# Editing a minibinder against a Desulfovibrio thermonuclease family protein

The binder covered a surface of strands, helices and loops, where hydrophobic side chains lay among charged ones. This surface belonged to a thermonuclease family protein from Desulfovibrio, of which the sequence below may be one domain. All structures and binding effects described here were computed, not measured.

Target sequence: MQVRGLRDGVTRSVRVYGVDCPELRQPFGPEARAVTETLLRGRVVQVIPTASRRSYRREVAGVVLLDDMIVLQDALVSAGLAWVDNRFCRLAVCDLWRQHQADARMARRGLWAAENPVPPWQWRKMRRHARAGTREPAATGEAPQKRKMNR

Starting binder, 94 residues: NVDKKDIKLILSIIDLFKLVQTGKATKEQKKELFEKLEEFHSIQQKKSEEEKAAYQKVVEKLIKKRAKGESPKIKKLYSRLDHILVLLTGVKSN

Predicted starting complex, target first:
Amino acid sequence: MQVRGLRDGVTRSVRVYGVDCPELRQPFGPEARAVTETLLRGRVVQVIPTASRRSYRREVAGVVLLDDMIVLQDALVSAGLAWVDNRFCRLAVCDLWRQHQADARMARRGLWAAENPVPPWQWRKMRRHARAGTREPAATGEAPQKRKMNR
Amino acid sequence: NVDKKDIKLILSIIDLFKLVQTGKATKEQKKELFEKLEEFHSIQQKKSEEEKAAYQKVVEKLIKKRAKGESPKIKKLYSRLDHILVLLTGVKSN
Repeated sequence: MQVRGLRDGVTRSVRVYGVDCPELRQPFGPEARAVTETLLRGRVVQVIPTASRRSYRREVAGVVLLDDMIVLQDALVSAGLAWVDNRFCRLAVCDLWRQHQADARMARRGLWAAENPVPPWQWRKMRRHARAGTREPAATGEAPQKRKMNR
Repeated sequence: NVDKKDIKLILSIIDLFKLVQTGKATKEQKKELFEKLEEFHSIQQKKSEEEKAAYQKVVEKLIKKRAKGESPKIKKLYSRLDHILVLLTGVKSN
């Protein structure tokens, strides 16, 4: 994700901490992208860096704070446009986002309107496996970490 | 044990947040709020988990004190600020 810099107007690549939106080709992926772009349009944002060892490449991993003090992660999760990713979301604030995720699920908002929504990390894994053909990754014991999603 | 300097920082954040959220802040006050949020966050990066939890409790106490006697709308805004400041402590989930 790219955002305009806080005070200098410079566009930077940011990885949104703790949550994961559907992929563009996944159900609700285009909706999540459109809402994210609308929330960011014409706004100055503050990125609060997180100490994540899973920072991807040259992106800054962080929490995105909009100029009206809305937290981007919270807005997306509350709208049913992102999943809390428990593999990376380990701060106390993640418990609040999990609560808001549960609220969105109970209200059948966004992606939760689908009967069996697939999280983006599982979607990506399924696509990698299909593309890899018969060759399996070297890792064994790939029993999935069961996550509470559509229950 | 929360430093007096950090208590002043938290109170300044709370007061600036109210001005921003009620539409009464100047552009300079909005920038000041963001700078102070960054300062609070950087302070927390140096703290142990126990110290972070102490700061979280002080934040909650000071927000409650400032919210006393306020309308339900303002109390809701302060709940959002509590969320942001807990985020900035970086305190880990149990």

Each round edited the best design so far, called the reference, and was compared with it. Edits always refer to the binder.

## 1. K92I and S93A

K92I with S93A scored level with the reference. In the binder's terminal loop, Ile92 only grazed the target, as lysine had. Ala93 lost serine's hydrogen bond to target Asp95 but kept the backbone bond to Arg90, suggesting that the hydroxyl was dispensable. Neither edit was kept.

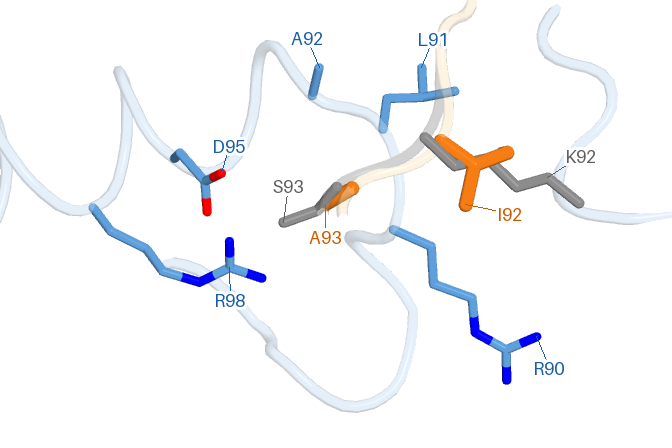
S93A and K92I near target Arg90, Ala92 and Asp95, with old side chains in gray, new ones in orange and target residues in blue. The close-ups each come from a single predicted structure, whose polar contacts are dashed; the discussion ignores those that don't recur across predictions.

## 2. H83T

H83T scored about the same as the reference and was set aside. On binder helix 4, His83 had packed against target Val71, Asp74 and Leu96 and hydrogen-bonded to Trp97. The smaller threonine retained only Leu96, so the other contacts apparently added little.

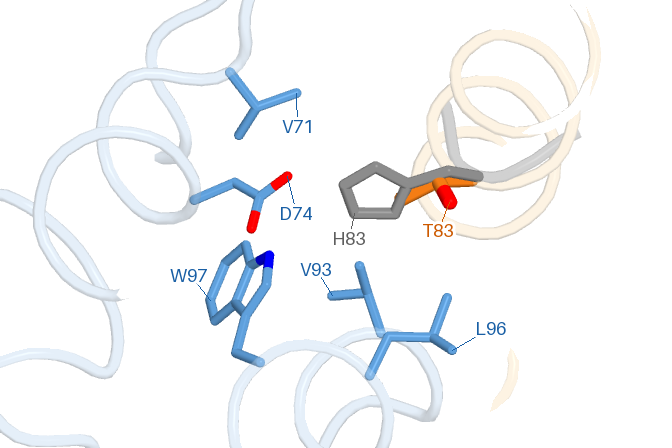
H83T with target Val71, Asp74, Leu96 and Trp97.

## 3. S93H

S93H made a poorer predicted binder and was dropped. Ser93 had bonded to target Asp95 and the Arg90 backbone, but the variant could not be placed reliably. Since alanine had been tolerated, the ring's bulk was a likelier problem than the missing hydroxyl.

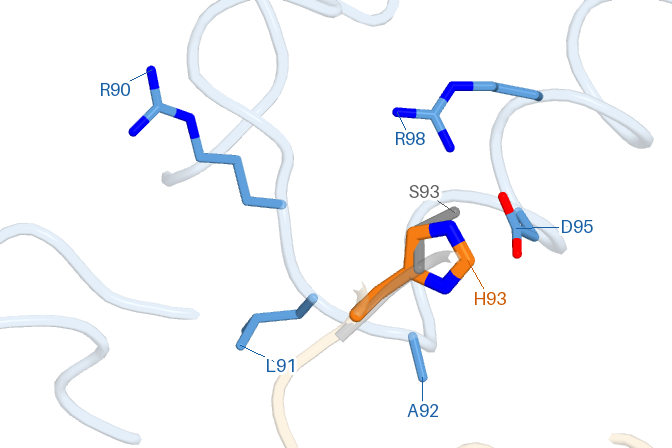
S93H beside target Arg90, Asp95 and Arg98.

## 4. F34T and I84Y

Together, F34T and I84Y scored below the reference and were discarded. Phe34, on binder helix 2, had lain against target Gln46, Asp67 and Met69, and Ile84, on helix 4, against Leu65 and Met69. The new binding arrangement was uncertain. Shrinking one side chain or enlarging the other could each have disturbed the fit around Met69.

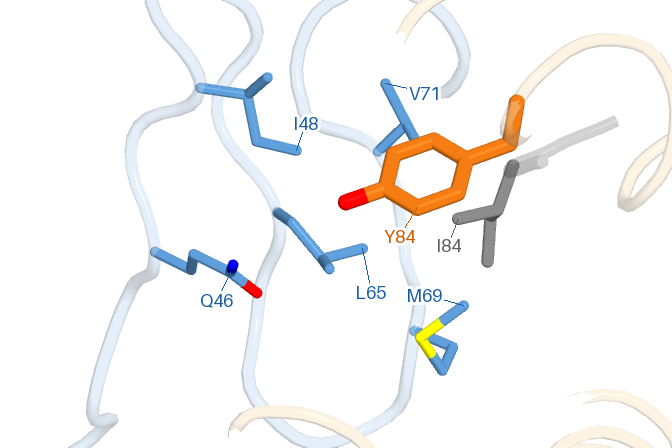
I84Y with target Leu65, Met69 and Val71.

## 5. K30Y and V91M

The pair K30Y and V91M scored far below the reference and went no further. Lys30, on helix 2, had made no lasting target contact, while Val91, in the terminal loop, had bonded backbone to backbone with target Ala92. Methionine could in principle make that bond too, and with no dependable model of the complex, the cause remained unclear.

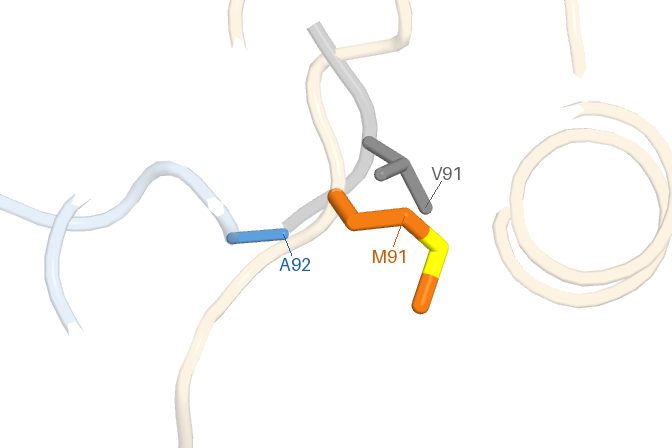
V91M next to target Ala92.

## 6. H41V

H41V gave a much poorer predicted binder and was not kept. His41, on helix 2, had rested on Ile48 in a target strand, and the variant had no well-defined placement. Valine, though hydrophobic, may have been too short to replace the flat ring.

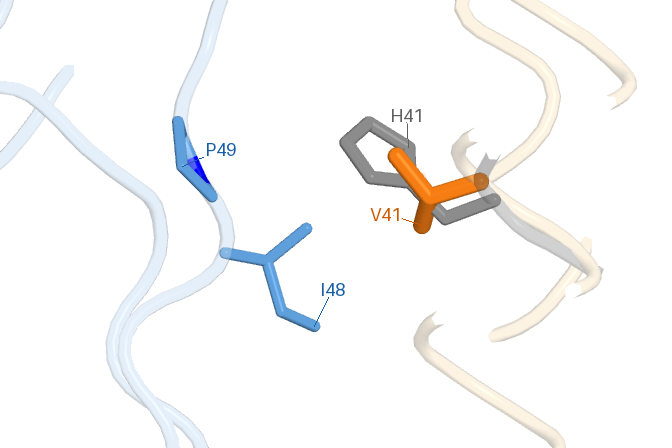
H41V opposite target Ile48 and Pro49.

## 7. H83L

With H83L the design scored on a par with the reference, which stayed in place. Leucine gave up histidine's contacts with target Val71, Asp74 and Trp97, kept Leu96 and added Val93. Elsewhere, binder Phe34 reached target Leu6. Threonine, leucine and histidine all touched Leu96, perhaps the main requirement here.

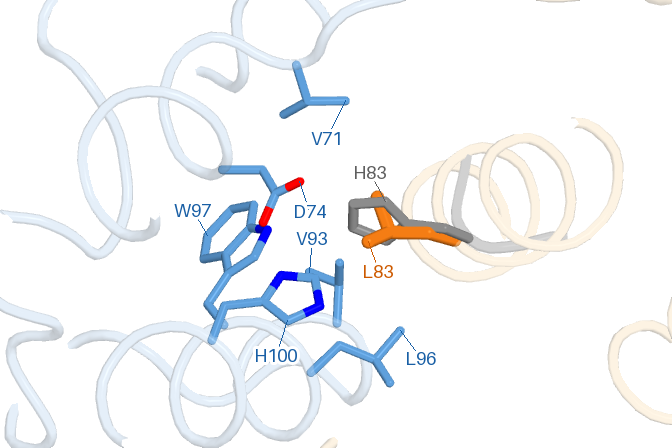
H83L among target Val71, Val93, Leu96 and Trp97.

## 8. L87N

L87N scored far below the reference and was dropped. Leu87, on helix 4, had packed against target Val63 and Val93, whereas the variant found no convincing fit. Asparagine is close to leucine in size, but its amide needs hydrogen-bond partners that valine side chains cannot offer, a probable reason for the loss.

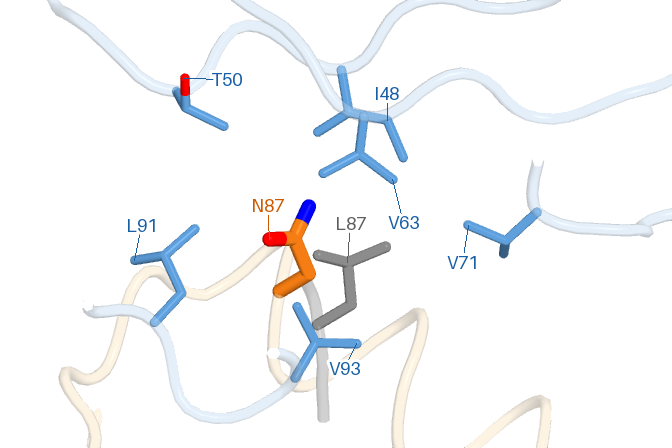
L87N among target Ile48, Val63, Val71 and Val93.

## 9. L33N and R80L

Combining L33N and R80L produced a much poorer predicted binder, and neither was retained. Leu33, on helix 2, had packed on target Met69, and Arg80, on helix 4, had brushed Asp68 and Ile70. The variant's position was unresolved. Losing either a hydrophobic contact or a positive charge near Asp68 might have been responsible.

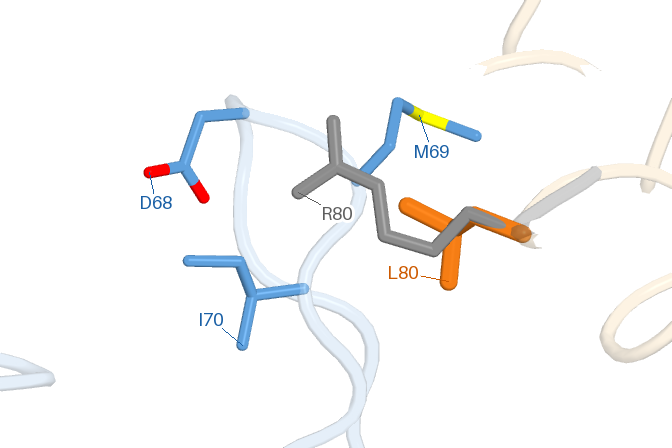
R80L near target Asp68, Met69 and Ile70, with the variant laid onto the earlier design's pose.

## 10. K92E

K92E scored above the reference and replaced it. Like lysine, Glu92 only skimmed target Arg90, Leu91 and Ala92, while binder Phe34 gained contacts with target Val44 and Val45. A negative charge might have suited the neighborhood of Arg90, but no salt bridge appeared, and the local contacts did not explain the gain.

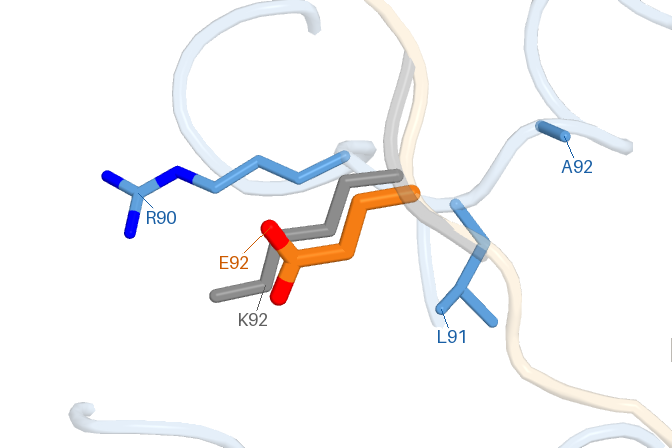
K92E beside target Arg90, Leu91 and Ala92.

## 11. I84M

I84M scored far below the new reference and was discarded. Ile84 had fitted against target Leu65 and Met69, and the variant could not be positioned with confidence. Methionine is also hydrophobic, so isoleucine's compact, branched shape probably mattered.

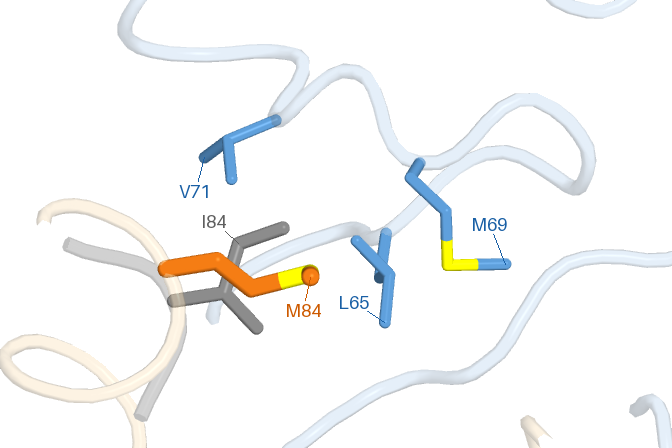
I84M facing target Leu65, Met69 and Val71.

## 12. H41D

A much poorer predicted binder came from H41D, which was not kept. Histidine's packing on target Ile48 gave way to an uncertain complex. Aspartate's charge is ill suited to a hydrophobic surface, but it also shares valine's shortness, so loss of the ring's reach could account for both results.

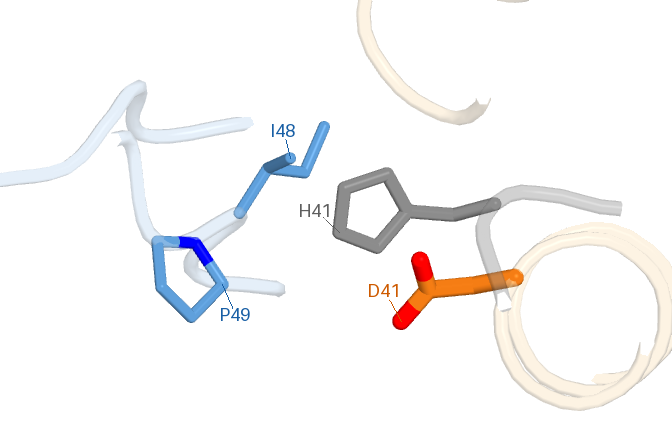
H41D opposite target Ile48 and Pro49.

## 13. I84E

I84E scored far below the reference, so isoleucine stayed. No reliable arrangement emerged with a carboxylate in place of the side chain that had met target Leu65 and Met69. Burying a charge is costly, though the methionine result suggested that this site was selective for shape as well.

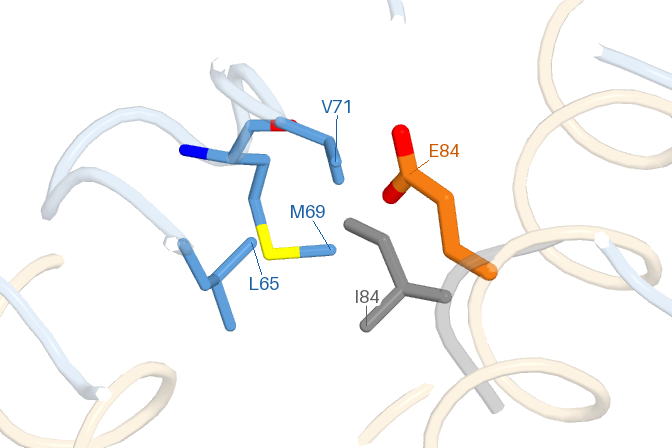
I84E facing target Leu65, Met69 and Val71.

## 14. F34Y

F34Y was a better predicted binder and became the reference. Phe34 had spread over target Val44, Val45, Gln46, Leu66, Asp67 and Met69, with a backbone hydrogen bond to Gln46. Tyrosine packed only on Leu66.

Elsewhere, binder Gln21 traded its bond to the target Asp68 backbone for packing on Met69, and His83 regained target Val71 and Asp74. Binder Leu37 lost touch with Met69, and Ile84 with Leu65. The gain may have come from this resettling, since position 34 itself touched less.

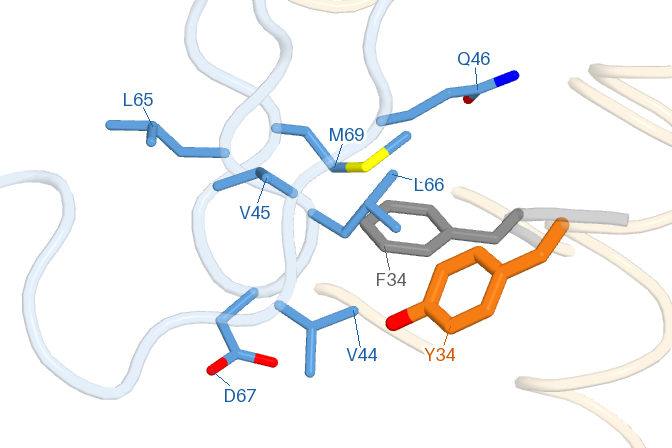
F34Y with target Val44, Gln46, Leu66, Asp67 and Met69.

## 15. K73T and S79K

K73T with S79K scored above the reference, and both were carried forward. Neither helix 4 position held a consistent target contact before or after. An effect on the helix or its charge distribution was possible, but the contacts offered no explanation, and neither edit could be credited alone.

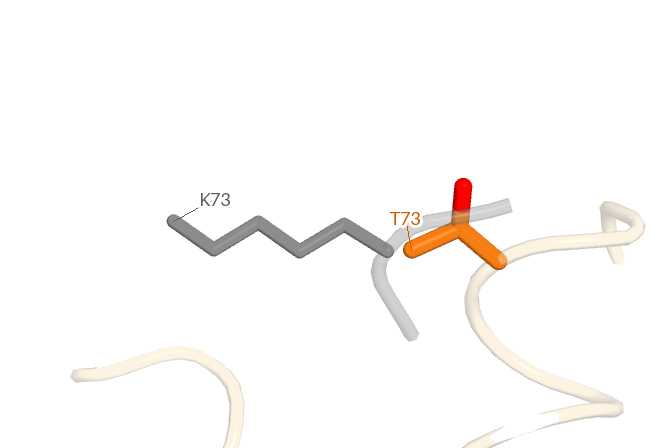
K73T, with no target residue close enough to be drawn.

## 16. E35D and E92K

E35D and E92K together scored level with the reference and were not adopted. On helix 2, Asp35 formed a salt bridge with target Arg7, where glutamate had made no stable contact. Lys92 remained peripheral. Meanwhile, two contacts present in the reference disappeared: binder Tyr34's hydrogen bond to the target Leu66 backbone, and binder Arg80's packing on Met69. Gains and losses may have cancelled.

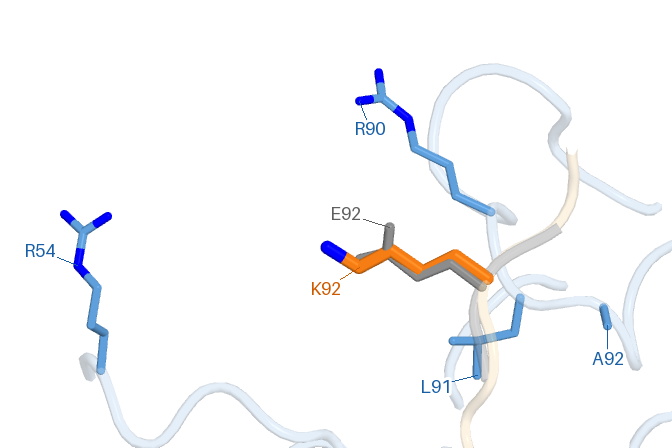
E92K near target Arg54, Arg90, Leu91 and Ala92.

## 17. E35D

On its own, E35D scored far below the reference and was dropped. Like glutamate, Asp35 held no steady target contact this time, and binder Leu87 lost its packing on target Ala61 and Gly62. That loosening might have contributed, but why the outcome differed so much with the residue at position 92 was unexplained.

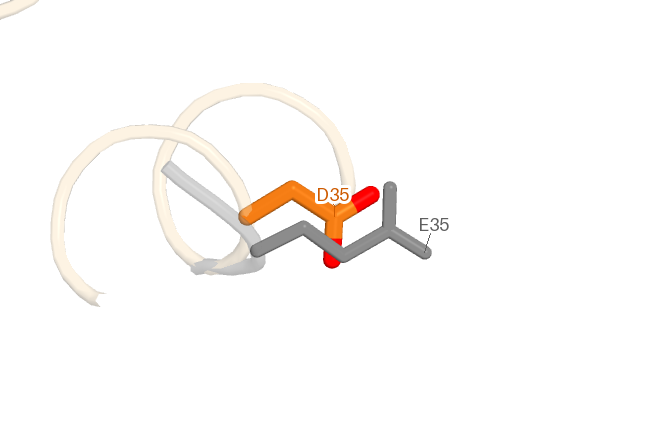
E35D, with no target residue near enough to be shown.

## The final design

The best design was the reference from round 15, carrying F34Y, K73T, S79K and K92E. It scored far above the start, and its interface was predicted with confidence.

Final binder: NVDKKDIKLILSIIDLFKLVQTGKATKEQKKELYEKLEEFHSIQQKKSEEEKAAYQKVVEKLIKKRAKGESPTIKKLYKRLDHILVLLTGVESN

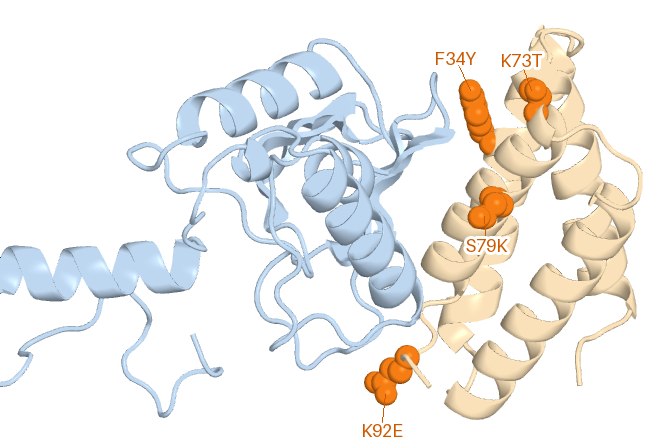
The whole final complex, with the target in pale blue, the binder in pale orange and side chains that differ from the start as orange spheres.

## What this target wants from a binder

The predictions favored close hydrophobic packing on the target's strands. Target Met69 was surrounded by binder Phe17, Gln21, Tyr34, Arg80 and Ile84, while target Ile48 met His41, Leu87 and Leu88. Three binder positions appeared especially demanding: 41 favored histidine's ring, 84 branched isoleucine, and 87 nonpolar leucine, which also reached target Ala61, Gly62, Val71 and Val93. At 34, tyrosine was preferred to phenylalanine and, in the final model, hydrogen-bonded to the target Leu66 backbone.

Around this core, binder Glu38 formed a salt bridge with target Arg7, and binder Val91 and Ser93 made backbone bonds to target Ala92 and Arg90, although Glu38 was never varied. Position 83 accepted histidine, threonine or leucine against target Leu96, and 93 suited a small side chain. Glu92 and the Thr73 and Lys79 pair were favored without a clear contact to explain them.

The predictions argued against short side chains at 41, methionine or glutamate at 84, a polar amide at 87, a bulky ring at 93, and aspartate at 35 alongside Glu92.